Our starting design is a nanobody against a helix-turn-helix domain-containing protein from Micrococcales. Its three CDR loops sit mainly against the target's helices, while a face of its framework meets neighbouring loops. Structures and binding effects alike are inferred by computation here, not observed.

The target: MSQQLNPGVIPEWTLADRLRKAREAAGYGSRDFAAVTSISRGTISAAENGHSVPTRANMRLWALATGVPFEWLETGEAPRPGGDGGPVVHPLGLEPRTH

The starting nanobody: QVQLVESGGGSVQAGGSLRLSCAASGVTSSIKLMGWFRQAPGKQREFVAAINWEDGRGYYADSVKGRFTITRDNAKNTMYLQMDSLKPEDTAVYYCNAIFIDPDDIPYSYWGQGTQVTVSS

Structure prediction before any mutation:
Amino acid sequence: MSQQLNPGVIPEWTLADRLRKAREAAGYGSRDFAAVTSISRGTISAAENGHSVPTRANMRLWALATGVPFEWLETGEAPRPGGDGGPVVHPLGLEPRTH
Amino acid sequence: QVQLVESGGGSVQAGGSLRLSCAASGVTSSIKLMGWFRQAPGKQREFVAAINWEDGRGYYADSVKGRFTITRDNAKNTMYLQMDSLKPEDTAVYYCNAIFIDPDDIPYSYWGQGTQVTVSS
Repeated sequence: MSQQLNPGVIPEWTLADRLRKAREAAGYGSRDFAAVTSISRGTISAAENGHSVPTRANMRLWALATGVPFEWLETGEAPRPGGDGGPVVHPLGLEPRTH
Repeated sequence: QVQLVESGGGSVQAGGSLRLSCAASGVTSSIKLMGWFRQAPGKQREFVAAINWEDGRGYYADSVKGRFTITRDNAKNTMYLQMDSLKPEDTAVYYCNAIFIDPDDIPYSYWGQGTQVTVSS
């Protein structure tokens, strides 16, 4: 009988981890976050514990309220220029067309 | 088409005050949330404050809490940011952002062009 001792694996950031990190880094408690976004506290808890995936509308609200790029929140990857993650300032005052 | 028009930016000395406005025109859907973000040269954009449009409650980044106040005039579709006790660290371009929900429950957002705030020591 022998056992292999593997060194710990660095855990990867899940969507739930990014959602929680975004809220906490912006300084919201979950109650205040619910109030500002109108996302129920139960929905926030389920999303941050990995029990559900937020709707697209809720993901956009999460990104807006916390200031993180939407693409990073959704995928974990750095945003591309001009994505939903924030402005590329444009003479017309709108984002470049993205969708 | 929705347009967000920012105003009220400018230059002040440290300790001074400014009031930013963001008026939304062309609104045909419900405003869900409006907010202010800022970006200093060479830095990532950061959250400043947001207001829930339904109940008018405001929320703030720790760096501005107690110094900035976000409010709205629901009848004018206009959001305001009162900035008091300004510091050089508050120097940035300030962007208004708004999230709307269309009749098909599709979220979309608009950004303003940005207004410069400069705080000199």

Numbering runs sequentially along each chain, without an antibody scheme. The binder's CDR1 rests on the target's Val36, Leu61 and Ala65, CDR2 on Tyr28 and the stretch from Asp32 to Val36, and CDR3 on Ala57, Arg60 and Leu64. We compare each mutant with the baseline, meaning the best design so far.

We begin in CDR1 with Lys32 to Leu, where the lysine lies against the target's Leu61. Owing to this substitution, the modelled complex weakens. No reliable pose emerges. Leucine looks like a natural partner for leucine, but lysine's long, flexible chain may offer packing while keeping its charged tip in water.

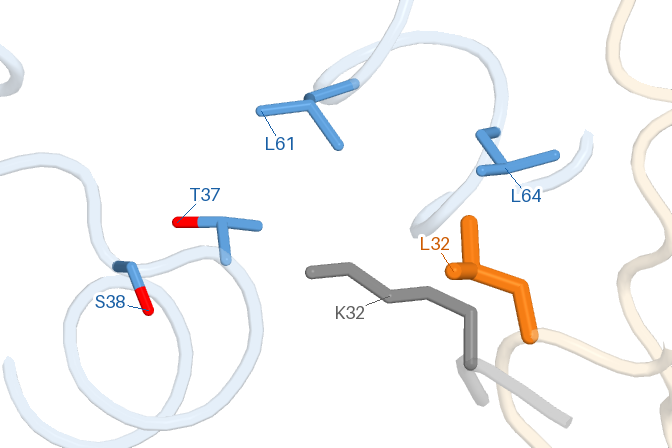
Lys32 to Leu near the target's Ser38 and Leu61, with the old side chain gray, the new one orange and target residues blue. These views use one predicted model apiece and draw its polar contacts as dashes; some don't hold up in repeat predictions, and the text doesn't count them.

Next is Arg57 to Phe in CDR2, where the arginine has no consistent target contact. This may render the binder less potent at binding than the baseline. The mutant cannot be placed with confidence. The contacts don't explain why, though an aromatic ring may suit this site less than a flexible, charged chain.

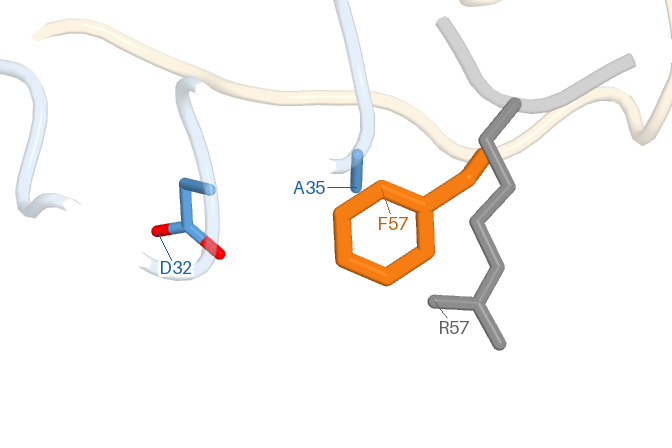
Arg57 to Phe, with the target's Asp32 and Ala35.

Also in CDR2, we try Asn52 to Tyr. The asparagine hydrogen-bonds to the backbone of the target's Ala35. Here's the takeaway: predicted binding deteriorates. The pose becomes uncertain, probably because a bulky ring cannot reproduce a short amide's bond to the backbone.

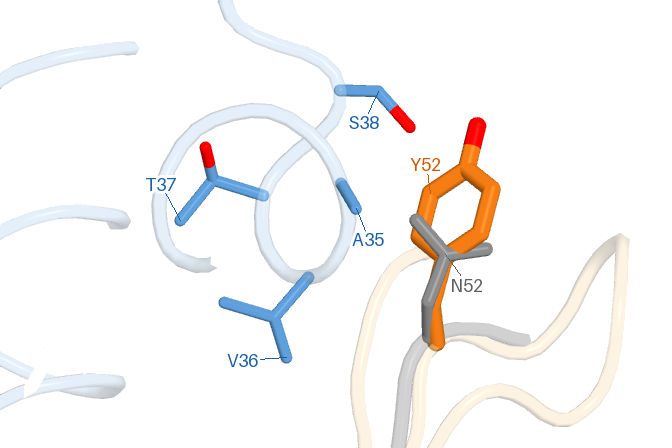
Asn52 to Tyr, overlaid on the baseline pose near the target's Ala35 and Val36.

In CDR3 we change Pro107, which rests on the target's Ala57 and Arg60, to Ala. When this is modelled, the complex is stabilized. Alanine keeps both partners and the pose shifts: the binder's Ser109 reaches Arg60, its Gln39 meets Val89, and its Arg45 forms a salt bridge with Asp84. Removing proline's backbone constraint plausibly lets the loop settle differently. This mutant becomes the baseline.

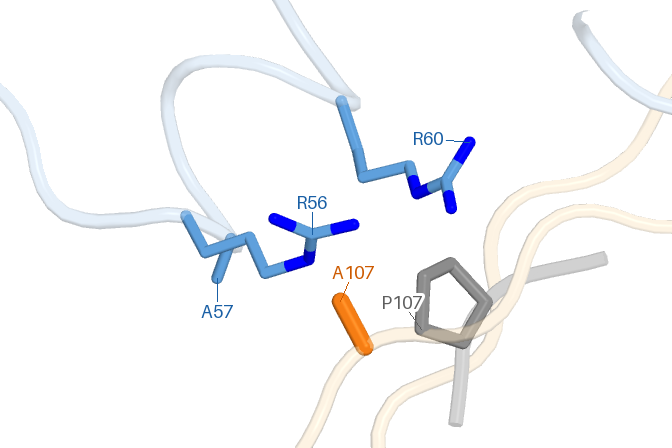
Pro107 to Ala, with the target's Arg56, Ala57 and Arg60.

Now Leu33 to Ile, in CDR1. In this baseline the leucine nestles among the target's Val36, Leu61, Leu64 and Ala65. The mutant is predicted to be strongly affinity-lowering. It finds no dependable pose. Isoleucine is the same size but branches closer to the backbone, so this hydrophobic patch seems to select for shape.

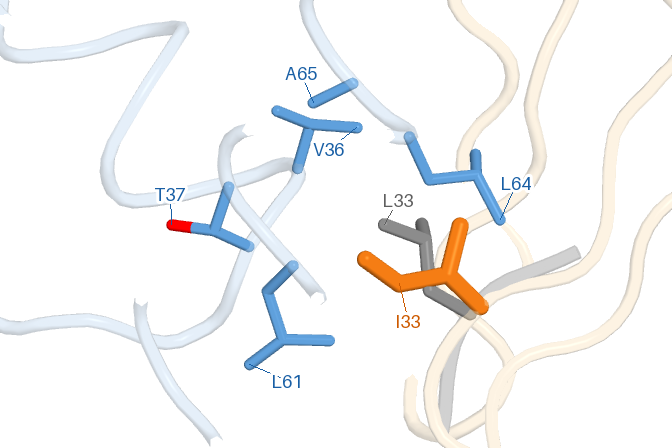
Leu33 to Ile, overlaid on the baseline pose among the target's Val36, Leu61, Leu64 and Ala65.

Nearby we try Gly35 to Trp, where the binder's glycine only grazes the target's Leu64. With this substitution, interaction is expected to be heavily disfavoured. No convincing arrangement appears. The space above the glycine is probably needed for the target helix to approach.

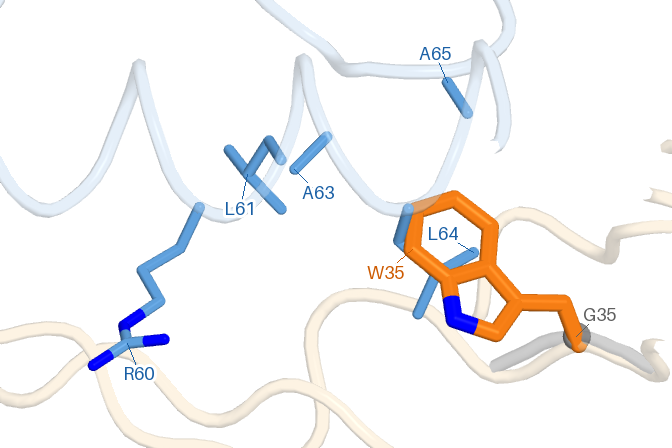
Gly35 to Trp, overlaid on the baseline pose near the target's Leu64 and Ala65.

We take Leu33, in its hydrophobic patch on the target, to Trp. Owing to this change, the computed complex weakens sharply. The binder has no settled placement, and the large ring system likely overfills the site.

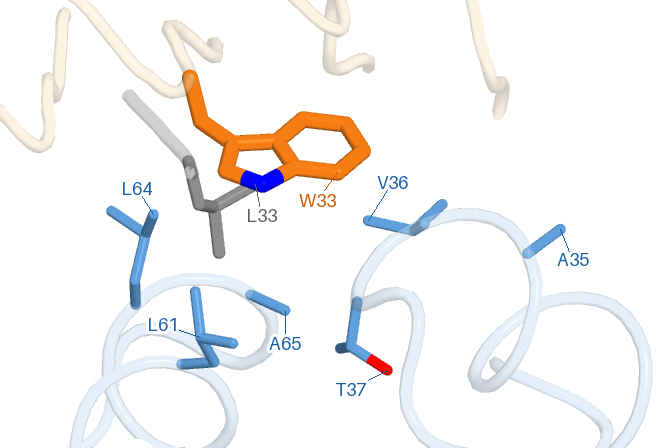
Leu33 to Trp, with the target's Val36, Leu61, Leu64 and Ala65.

Then comes Arg57 to Lys, with the arginine now just brushing the target's Ala35. This is expected to leave the binder about as potent as the baseline. Lysine makes no lasting contact. Set beside phenylalanine, it suggests that a flexible, positive side chain is acceptable here. We keep arginine.

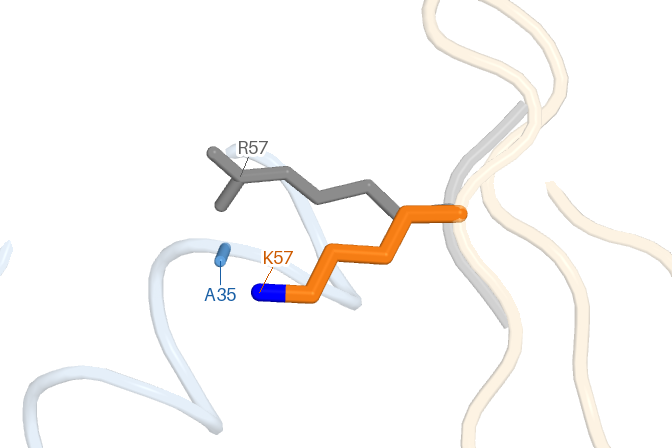
Arg57 to Lys, with the target's Ala35.

Next, Asn52 to Gln. The asparagine now hydrogen-bonds to the target's Ser38 and to the backbone of Ala35 and Val36, and also leans on Val36. The takeaway is that predicted binding deteriorates badly. We get no trustworthy pose. The amide is preserved, but an extra methylene probably carries it past its partners.

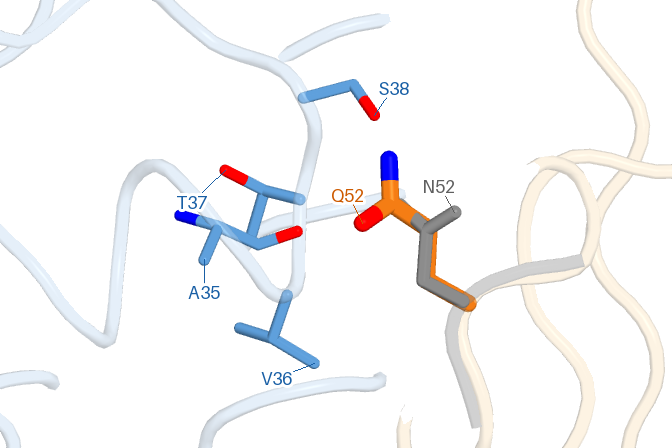
Asn52 to Gln, overlaid on the baseline pose beside the target's Ala35, Val36 and Ser38.

We change Lys32, still against the target's Leu61, to Ala. When this is modelled, the complex is greatly destabilized. The pose is unresolved. Since neither alanine nor leucine stands in for lysine, its reach, its charge or both may matter.

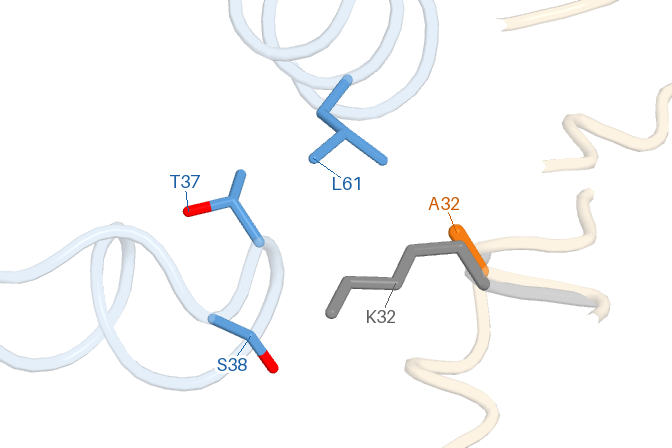
Lys32 to Ala, overlaid on the baseline pose near the target's Ser38 and Leu61.

In CDR3 we try Ser109 to Trp, where the serine touches the target's Arg60. This mutant is computed to be markedly affinity-lowering. No clear binding mode survives. Tryptophan can stack on arginine, but there may be too little room here.

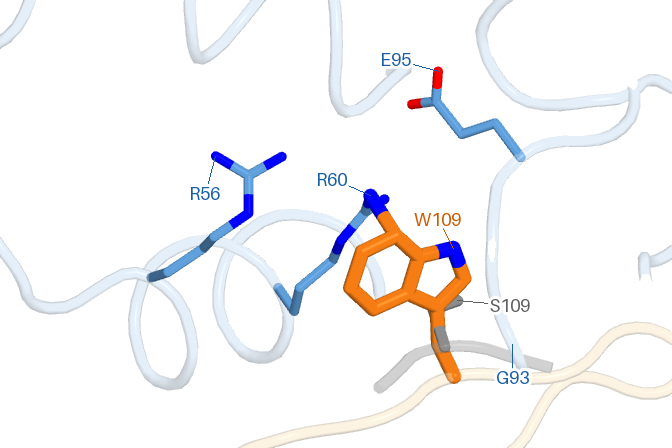
Ser109 to Trp, with the target's Arg56 and Arg60.

Back in CDR2, we make Tyr59 to Phe. The tyrosine lies against the target's Tyr28, Ala35 and Val36. Under this substitution, interaction is predicted to be favoured. The ring keeps Tyr28 and trades the others for Ala26 and Gly27. Without a hydroxyl that needs water or a bonding partner, it may lie more comfortably against this loop. We carry Phe59 forward alongside Ala107.

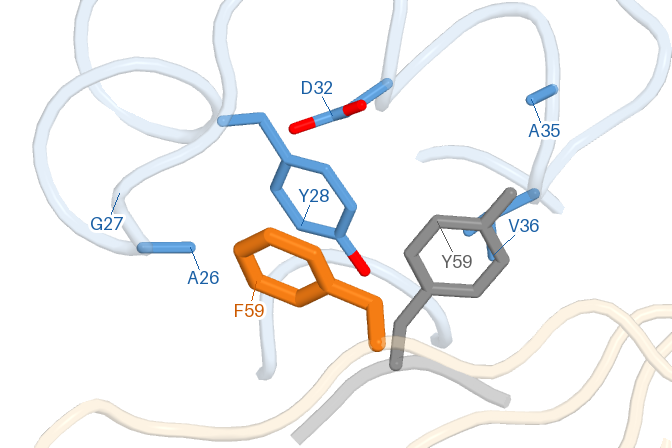
Tyr59 to Phe, with the target's Ala26, Gly27, Tyr28, Ala35 and Val36.

Next is Asn97 to Trp in CDR3, where the asparagine contacts the target's Leu64. Owing to this substitution, the modelled complex weakens severely. The binder's position becomes ambiguous. Leu64 is already closely surrounded by binder residues, so added bulk probably crowds it.

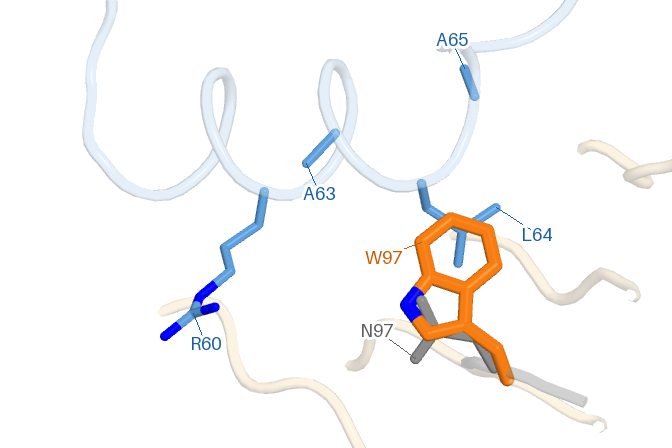
Asn97 to Trp, overlaid on the baseline pose near the target's Arg60 and Leu64.

We try Leu33 to Met, at the patch formed by the target's Val36, Leu61, Leu64 and Ala65. This may render the binder far less potent than the baseline. Methionine keeps all those partners, yet the pose moves. The binder's Phe59 leaves Ala26 for Ala35 and Val36, its Phe47 loses Ala65, and its Arg57 loses Ala35. Touching the same residues is apparently not enough: leucine's shape may position the surrounding interface.

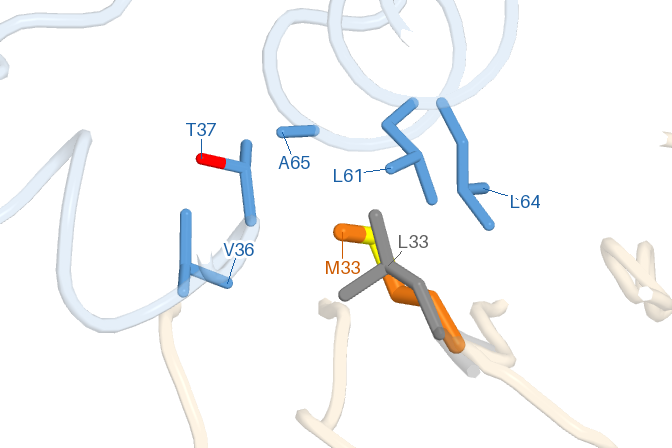
Leu33 to Met, with the target's Val36, Leu61, Leu64 and Ala65.

Now Ser109, beside the target's Arg60, goes to Lys. Here's the takeaway: computed binding deteriorates steeply. No credible pose is found. Charge repulsion could contribute, but neutral tryptophan fares badly too, so size is the simpler shared explanation.

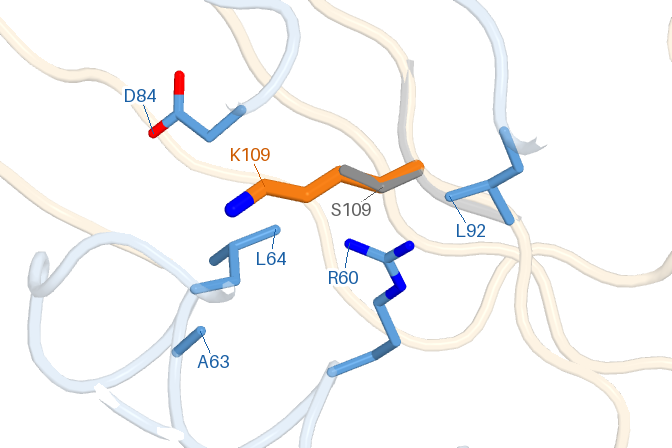
Ser109 to Lys, overlaid on the baseline pose near the target's Arg60 and Asp84.

In CDR2 we change Asp55, which has no regular target contact, to Ala. When this is modelled, the complex is stabilized. Alanine makes no steady contact either, but the pose shifts. The binder's Arg57 gains a salt bridge to the target's Asp32, while its Phe47 loses Ala65. Removing a nearby negative charge may free the arginine to pair with the target. Ala55 joins the baseline.

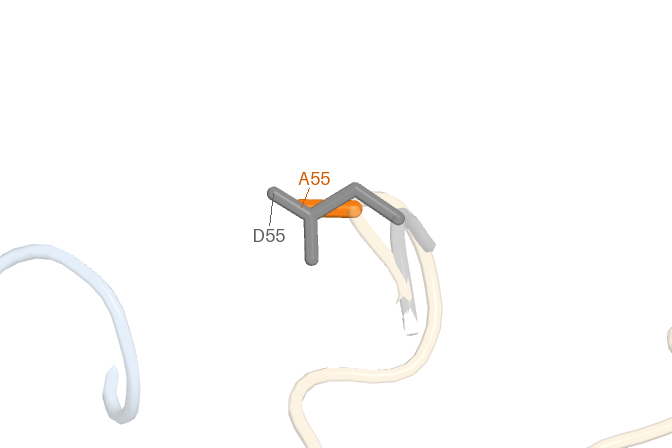
Asp55 to Ala, with no target residue close enough to be drawn.

On this background we revisit Leu33 to Ile, the leucine still among the target's Val36, Leu61, Leu64 and Ala65. The mutant is predicted to be strongly affinity-lowering. Again no reliable pose forms, so the CDR2 changes do not seem to relax this site's demand for shape.

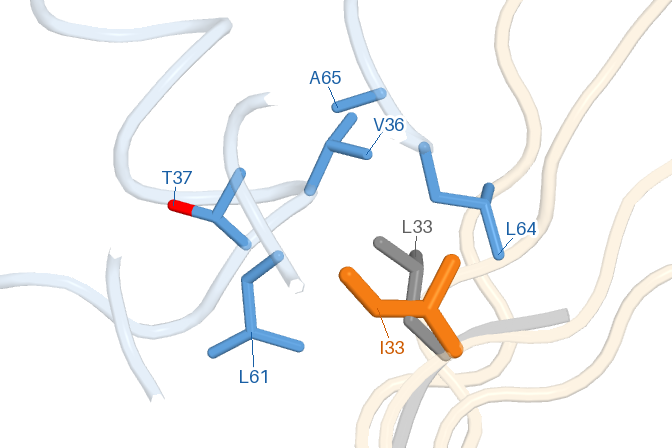
Leu33 to Ile, overlaid on the updated baseline pose among the target's Val36, Leu61, Leu64 and Ala65.

The best design overall combines Pro107 to Ala, Tyr59 to Phe and Asp55 to Ala. It is predicted to bind far better than the start, with moderate confidence in the modelled interface.

Its sequence: QVQLVESGGGSVQAGGSLRLSCAASGVTSSIKLMGWFRQAPGKQREFVAAINWEAGRGFYADSVKGRFTITRDNAKNTMYLQMDSLKPEDTAVYYCNAIFIDPDDIAYSYWGQGTQVTVSS

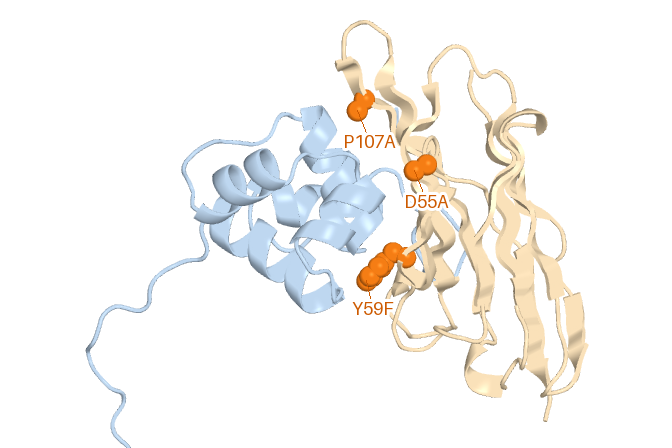
The final complex, with the target pale blue, the binder pale orange and the changed side chains as orange spheres.

So what does this target want from a binder? The predictions favour leucine at position 33 against the target's Val36, Leu61, Leu64 and Ala65, lysine at 32 alongside Leu61, and asparagine at 52 for the hydrogen bonds around Ala35, Val36 and Ser38. They favour phenylalanine at 59 against Ala26 to Tyr28, and alanine at 107 against Ala57 and Arg60. Around the edges, the binder's Arg45 and Arg57 pair with the target's Asp84 and Asp32, the latter with an uncharged alanine at 55. The binder's Ile99, Phe37, Phe47, Tyr95 and Trp111 add packing, though we have not varied them.

The predictions argue against bulk at binder positions 35, 97 and 109, an aromatic ring at 57, and even conservative substitutions at 33 and 52. They favour preserving the close-fitting core and trimming the side chains around it.